# Shaping a minibinder for a DUF4145 domain-containing protein

The target is a DUF4145 domain-containing protein.

Target sequence: MTHFKIKQAIQMGFFLEAIALIDSVSTDRFESILSRATGKELVFRELAATIKEFKILKIQFIDDHSLVDEFEKWIHSRNRWIHEFARLAENENMNYRDRRKATQACAIAGHELLKRLIRADKKLGSAL

Starting binder: MSKAEKFKKAVERIKKEGGPPEELLYAVILKNRRKGKVTPELLKEYAEVLIKAGSPTAKEILEKVKSL

In silico complex, binder last:
Amino acid sequence: MTHFKIKQAIQMGFFLEAIALIDSVSTDRFESILSRATGKELVFRELAATIKEFKILKIQFIDDHSLVDEFEKWIHSRNRWIHEFARLAENENMNYRDRRKATQACAIAGHELLKRLIRADKKLGSAL
Amino acid sequence: MSKAEKFKKAVERIKKEGGPPEELLYAVILKNRRKGKVTPELLKEYAEVLIKAGSPTAKEILEKVKSL
Repeated sequence: MTHFKIKQAIQMGFFLEAIALIDSVSTDRFESILSRATGKELVFRELAATIKEFKILKIQFIDDHSLVDEFEKWIHSRNRWIHEFARLAENENMNYRDRRKATQACAIAGHELLKRLIRADKKLGSAL
Repeated sequence: MSKAEKFKKAVERIKKEGGPPEELLYAVILKNRRKGKVTPELLKEYAEVLIKAGSPTAKEILEKVKSL
């Protein structure tokens, strides 16, 4: 269901909606992994916090060793474009079309990372 | 300039460029979520600006953001 919502948002040109959905689902997935790994019910309010904890605990995916670092890089890209869009009123010289292309690329890249996360989580669960 | 006035100006600019001004609501939500400052009052205020700007979907967008 949520996978179709992300794809639909990208197809309709609602790239920031897609990013918001990716952020929410990814946060939930990382929280689930952290809770299983620690035996604690962990609740984070934000994706960056969940990834920080994931790295502190040194949890390793079986086949996708770069995934966590790539998600961390994606978070920085996400933050940049959210910030730039929120400042549209303050920057009259901003190229809106360039910003839309950047958020489209960010949404597509984030969706691919989420798919990789789901696969990595499944493999991790199978190896336990 | 107040947050509402800044949001209204940005909505008008997006419409002038032919884009979907509803997209800006998600930018505001995501920015303020990191700060823990997304409130029903903030969402209602921004949705009213979108409705006045001719967005037929502002109420649907409010429902979508509940899942975030």

All structures and changes in binding described here are computed predictions, not laboratory measurements.

## Binder helices 1 and 2

The first candidate applies E17Y/E23T to the starting binder, our initial template. That binder has no reliable placement on the target, so neither glutamate has contacts to describe. The variant is predicted to engage the target less strongly than the template does. Its placement is also uncertain, leaving no structural explanation, and both mutations are dropped.

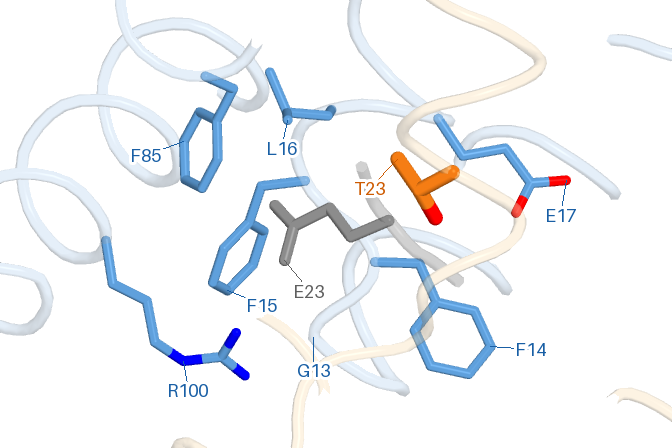
Binder mutation E23T, with the old side chain in gray, the new one in orange, and target residues including F14, F15 and L16 in blue. These views use one predicted model apiece and draw its polar contacts as dashes; the discussion ignores those that don't recur across predictions.

A27F puts an aromatic ring in place of a helix 2 alanine whose partners are likewise unknown. Predicted affinity is essentially unchanged. The added hydrophobic bulk does not settle the binder into a definite position, and the template keeps A27.

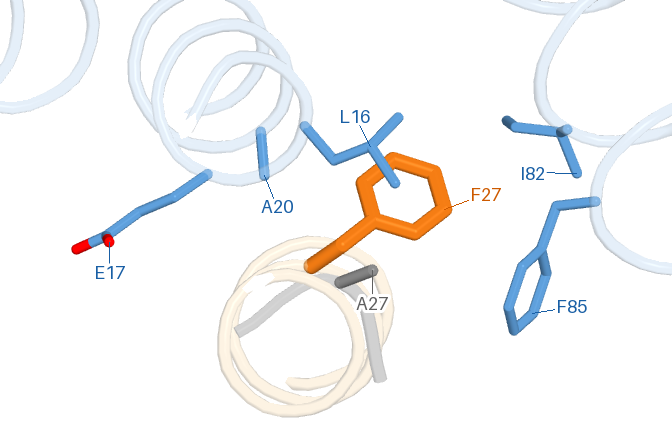
A27F among target L16, A20, I82 and F85, with the old binder superimposed on the new pose.

K3V/K31E replaces a lysine in each of helices 1 and 2, neither with assignable contacts. Modelled engagement intensifies greatly, and this candidate becomes the template. Binder E31 hydrogen-bonds to target H83 and rests against both H83 and A86, while binder V3 has no lasting contact. A carboxylate is a good acceptor for a histidine NH, which makes E31 the likelier contributor, although this candidate cannot separate the two mutations.

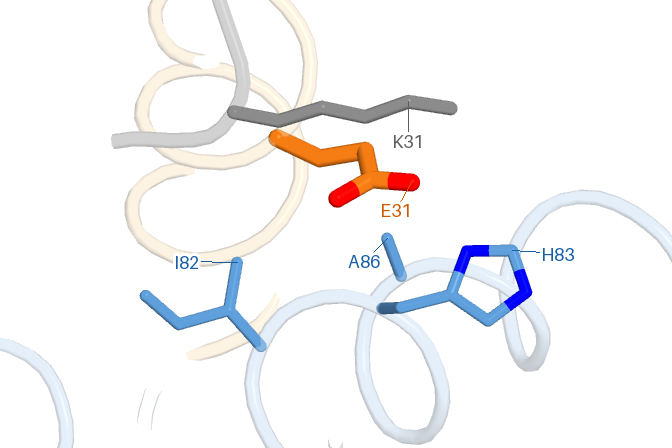
K31E beside target I82, H83 and A86.

## The patch around target H83

F7L/E31D alters binder F7, which grazes target A89, and shortens the glutamate bonded to target H83. With these mutations, binding is expected to go down sharply. Binder D31 keeps the hydrogen bond and the contact with target A86 but no longer packs against H83. Binder L7 has no stable partner, while binder R13 gains contact with target E92. Aspartate may be too short to both bond and pack well, though losing the aromatic ring could also matter.

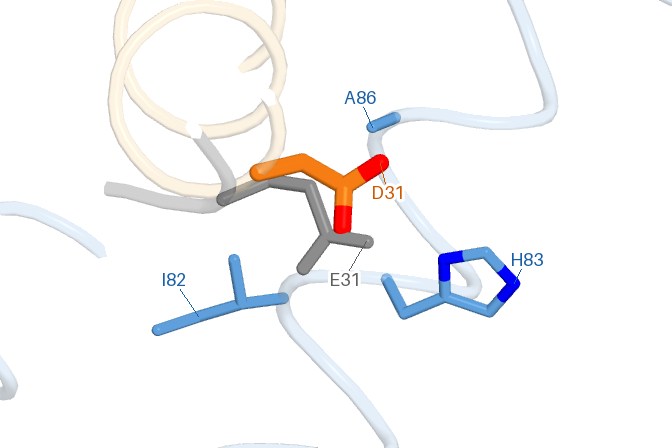
E31D with target I82, H83 and A86.

K9E/E31M reverses the charge of binder K9, which brushes target E92, and puts methionine at the position facing target H83 and A86. The computed effect on binding is strongly negative, and the binder can no longer be placed reliably. Methionine has ample length but is a poor hydrogen-bond acceptor, so position 31 may need polarity as well as reach. A cost from K9E cannot be excluded.

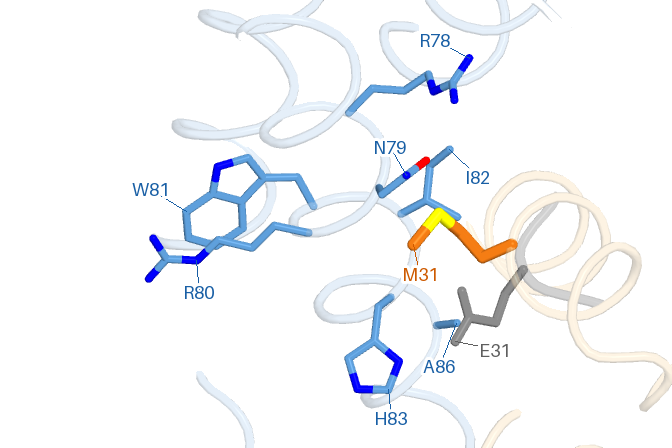
E31M near target I82, H83 and A86, with the variant superimposed on the earlier design's pose.

## Along the face of binder helix 2

The template is still the K3V/K31E design. Y26I replaces a tyrosine that lies against target E17. This variant is predicted to engage the target more strongly than the template does, and it is carried forward. Binder I26 now meets target L16, while binder P20 loses contact with target R100. A compact aliphatic side chain against leucine is plausibly a better match than a large ring against glutamate.

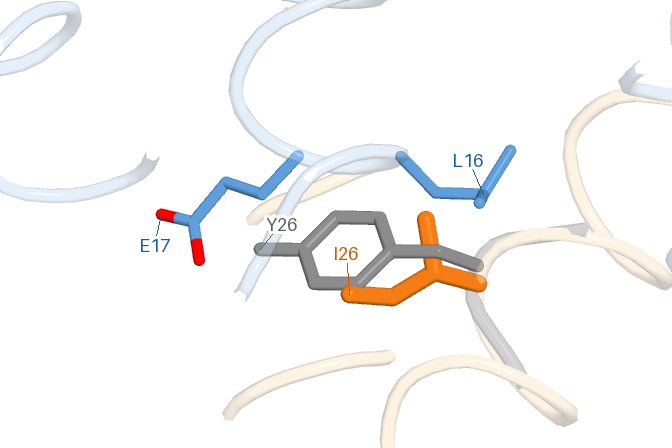
Y26I next to target L16 and E17.

R34I introduces isoleucine farther along the helix, where binder R34 both touches and hydrogen-bonds to target N79. Predicted affinity is greatly reduced, and no dependable binding arrangement remains. Isoleucine is short, branched and nonpolar, so a reasonable inference is that this polar part of the target prefers a long, flexible side chain with a polar tip.

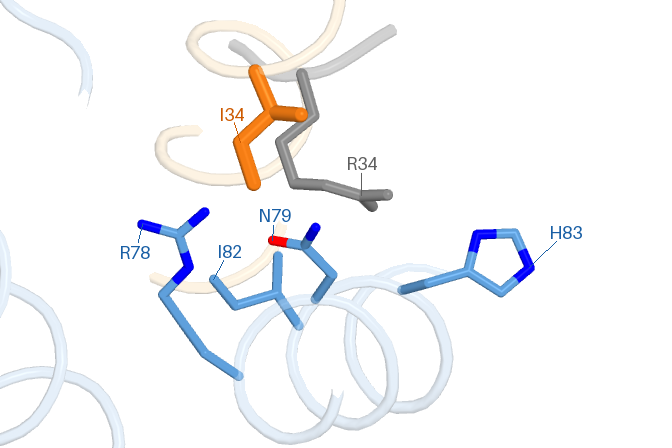
R34I with target R78, N79, I82 and H83.

E22K/E23D/E31Y changes three binder glutamates. E22 only skims target F14, and E31 is the partner of target H83 and A86. E23 nestles among target F14, F15, L16 and F85, hydrogen-bonding to the backbone of F15 and L16. Modelled engagement wanes drastically, and the placement becomes uncertain. Target F15 and L16 begin a helix, where free backbone NH groups welcome a carboxylate, and aspartate may not reach them. The bulky tyrosine or the charge reversal could equally be responsible.

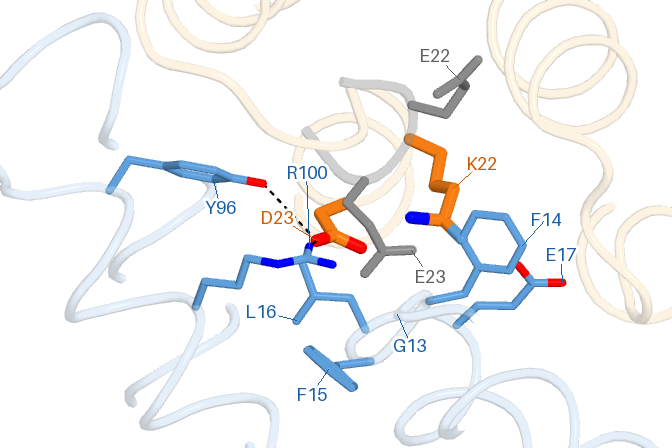
E22K/E23D near target residues including F14, F15, L16 and R100.

G19R/E22W/R34H replaces binder G19, a loop residue in faint contact with target Y96, along with binder E22 at the edge of target F14 and binder R34, bonded to target N79. If these mutations are applied, predicted binding falls steeply. The structure is too uncertain to show why. Histidine lacks arginine's reach and is usually neutral, but the two enlarged side chains might also disturb the loop and the start of helix 2.

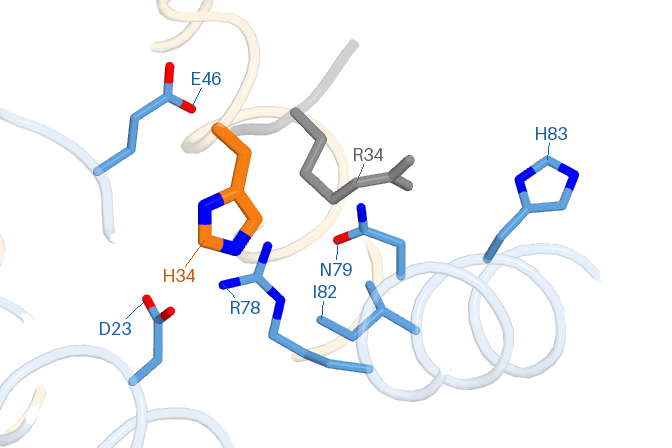
R34H among target residues including R78, N79 and H83.

L30M, again made on the Y26I template, exchanges one hydrophobic residue for another where the binder meets target A20 and I82. The computed effect on binding is about neutral. M30 keeps both partners and adds target I19. Elsewhere, binder A10 and R13 pick up target L88 as binder L24 lets go of it, and binder L68 reaches target A20. This nonpolar patch seems to accept either side chain, and the template retains L30.

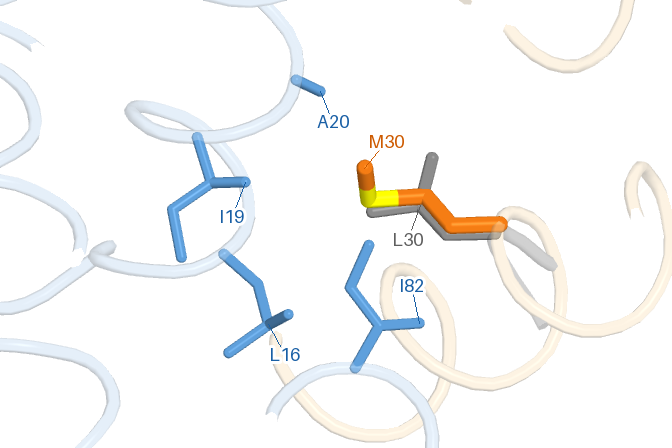
L30M with target L16, I19, A20 and I82.

R34K keeps the positive charge at the binder position that touches and hydrogen-bonds to target N79. The variant is predicted to engage the target more strongly than the template does, and takes its place. K34 preserves the hydrogen bond despite lying near the like charge of target R78, and binder L68 gains contact with target A20. Lysine's smaller tip may fit here more easily, though the contacts do not clearly explain the gain.

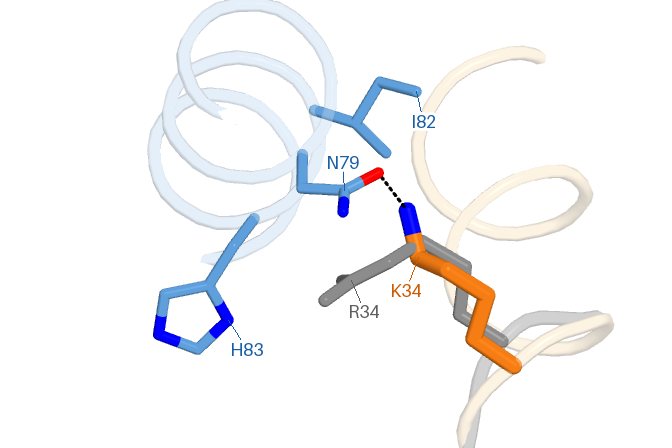
R34K beside target N79, I82 and H83.

## The rim of the interface and binder helix 4

T39E/S67K places charges in a binder loop and in helix 4, where neither original residue consistently touches the target. Predicted affinity improves, and both mutations join the template. Neither new side chain finds a target partner. The backbone of binder E17 gains a hydrogen bond to target R100, while those from binder R13 to the target M94 backbone and from binder K34 to target N79 disappear. The benefit is presumably indirect, and the bond to N79 appears dispensable.

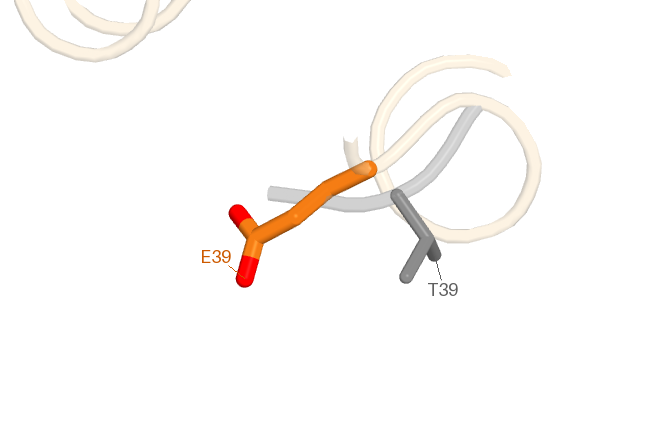
T39E in a binder loop, with no target residue close enough to be drawn.

K34I/K66L removes two binder lysines: K34, which still leans on target N79, and K66, which has no regular target contact. Modelled engagement wanes sharply, and the template stands. The binder shifts, bringing its I34 against target R78. Binder A10, R13 and I14 gain contacts with target A89, M94 and L88, respectively, but binder E17 loses its packing and salt bridge with target R97 and its bond to target R100. The earlier R34I result makes isoleucine the main suspect, and suggests that one substitution can unsettle distant contacts.

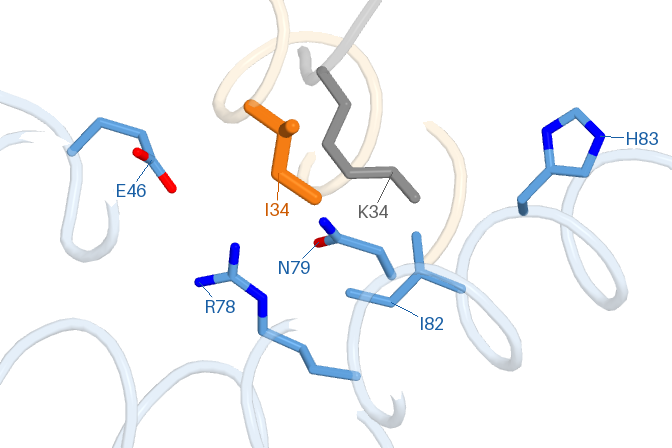
K34I with target E46, R78, N79, I82 and H83.

V3K restores the starting lysine in helix 1, where the valine makes no persistent contact. With this mutation, binding is expected to stay roughly flat, so the template keeps V3. K3 finds no partner either, and the backbone bond from binder E17 to target R100 is lost. Since valine is unnecessary in this background, K31E probably drove the earlier gain from K3V/K31E.

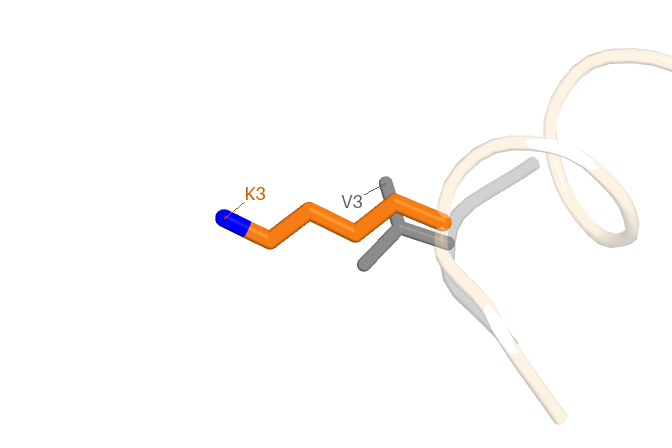
V3K on the binder, with no target residue near enough to appear.

V65A trims a helix 4 side chain that has no sustained contact with the target. The computed effect on binding is about neutral, and the template is unchanged. A65 also stays out of the interface. Binder F7 and R13 gain contacts with target A89 and M94, while binder K64 loses a salt bridge to target E17 and binder L68 leaves target L21. Gains along helix 1 may offset losses along helix 4.

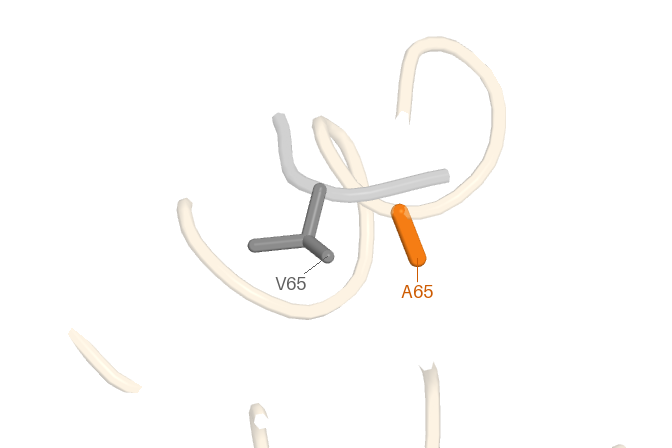
V65A on the binder, with no target residue within drawing range.

V3K/V65A/K66L combines three mutations at binder positions that lack steady target contacts in the template. The variant is predicted to engage the target more strongly than the template does, and all three are kept. Binder K3 just brushes target A89, while A65 and L66 have no lasting partners. Binder K64 loses its salt bridge to target E17, and binder L68 parts from target A20 and L21. These contacts do not explain the gain. Alanine and leucine both favor helices and might stabilize the binder, but no single mutation can be credited.

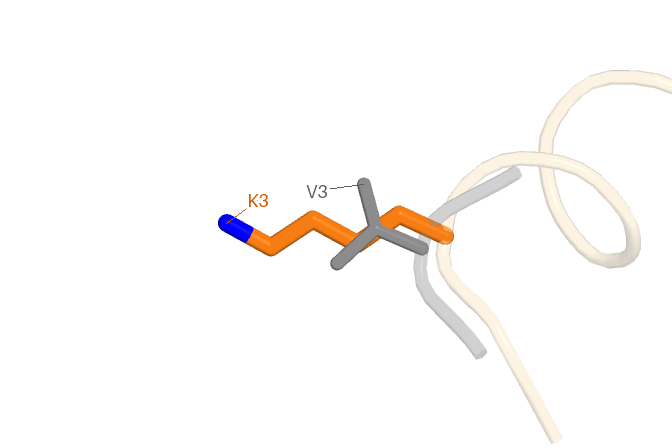
V3K in the combined variant, with no target residue close enough to be shown.

## What the target wants from a binder

This last candidate is the best overall, and is predicted to bind far better than the starting design. It carries Y26I/K31E/R34K/T39E/V65A/K66L/S67K, with position 3 back to lysine, and its interface is modelled with confidence.

Final binder: MSKAEKFKKAVERIKKEGGPPEELLIAVILENRKKGKVEPELLKEYAEVLIKAGSPTAKEILEKALKL

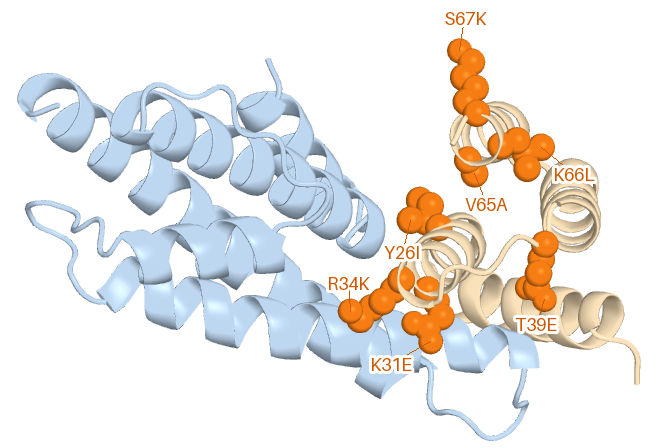
The final complex, with the target in pale blue, the binder in pale orange, and side chains that differ from the start as orange spheres.

The predictions favor a binder helix 2 with a nonpolar face between two glutamates. Binder E23 hydrogen-bonds to the backbone of target F15, L16 and E17, and binder E31 pairs with target H83. Between them, binder L24, I26, A27 and L30 cover a hydrophobic surface that includes target L16, A20, I82, F85 and L88. Isoleucine is preferred to tyrosine at binder position 26, and either leucine or methionine serves at 30. Position 34 favors a long, positively charged side chain, lysine more than arginine.

Helix 1 supplies a second strip of contacts. Binder F7 and I14 rest on target A89 and Y96, binder R13 bonds to the backbone of target E92 and M94, and binder E17 forms a salt bridge with target R97.

The predictions argue against isoleucine at binder position 34. They also discourage shortening or replacing binder E23 and E31, although those changes always came with other mutations. Positions outside the interface are worth varying in combination, since they can raise predicted affinity with little or no direct contact.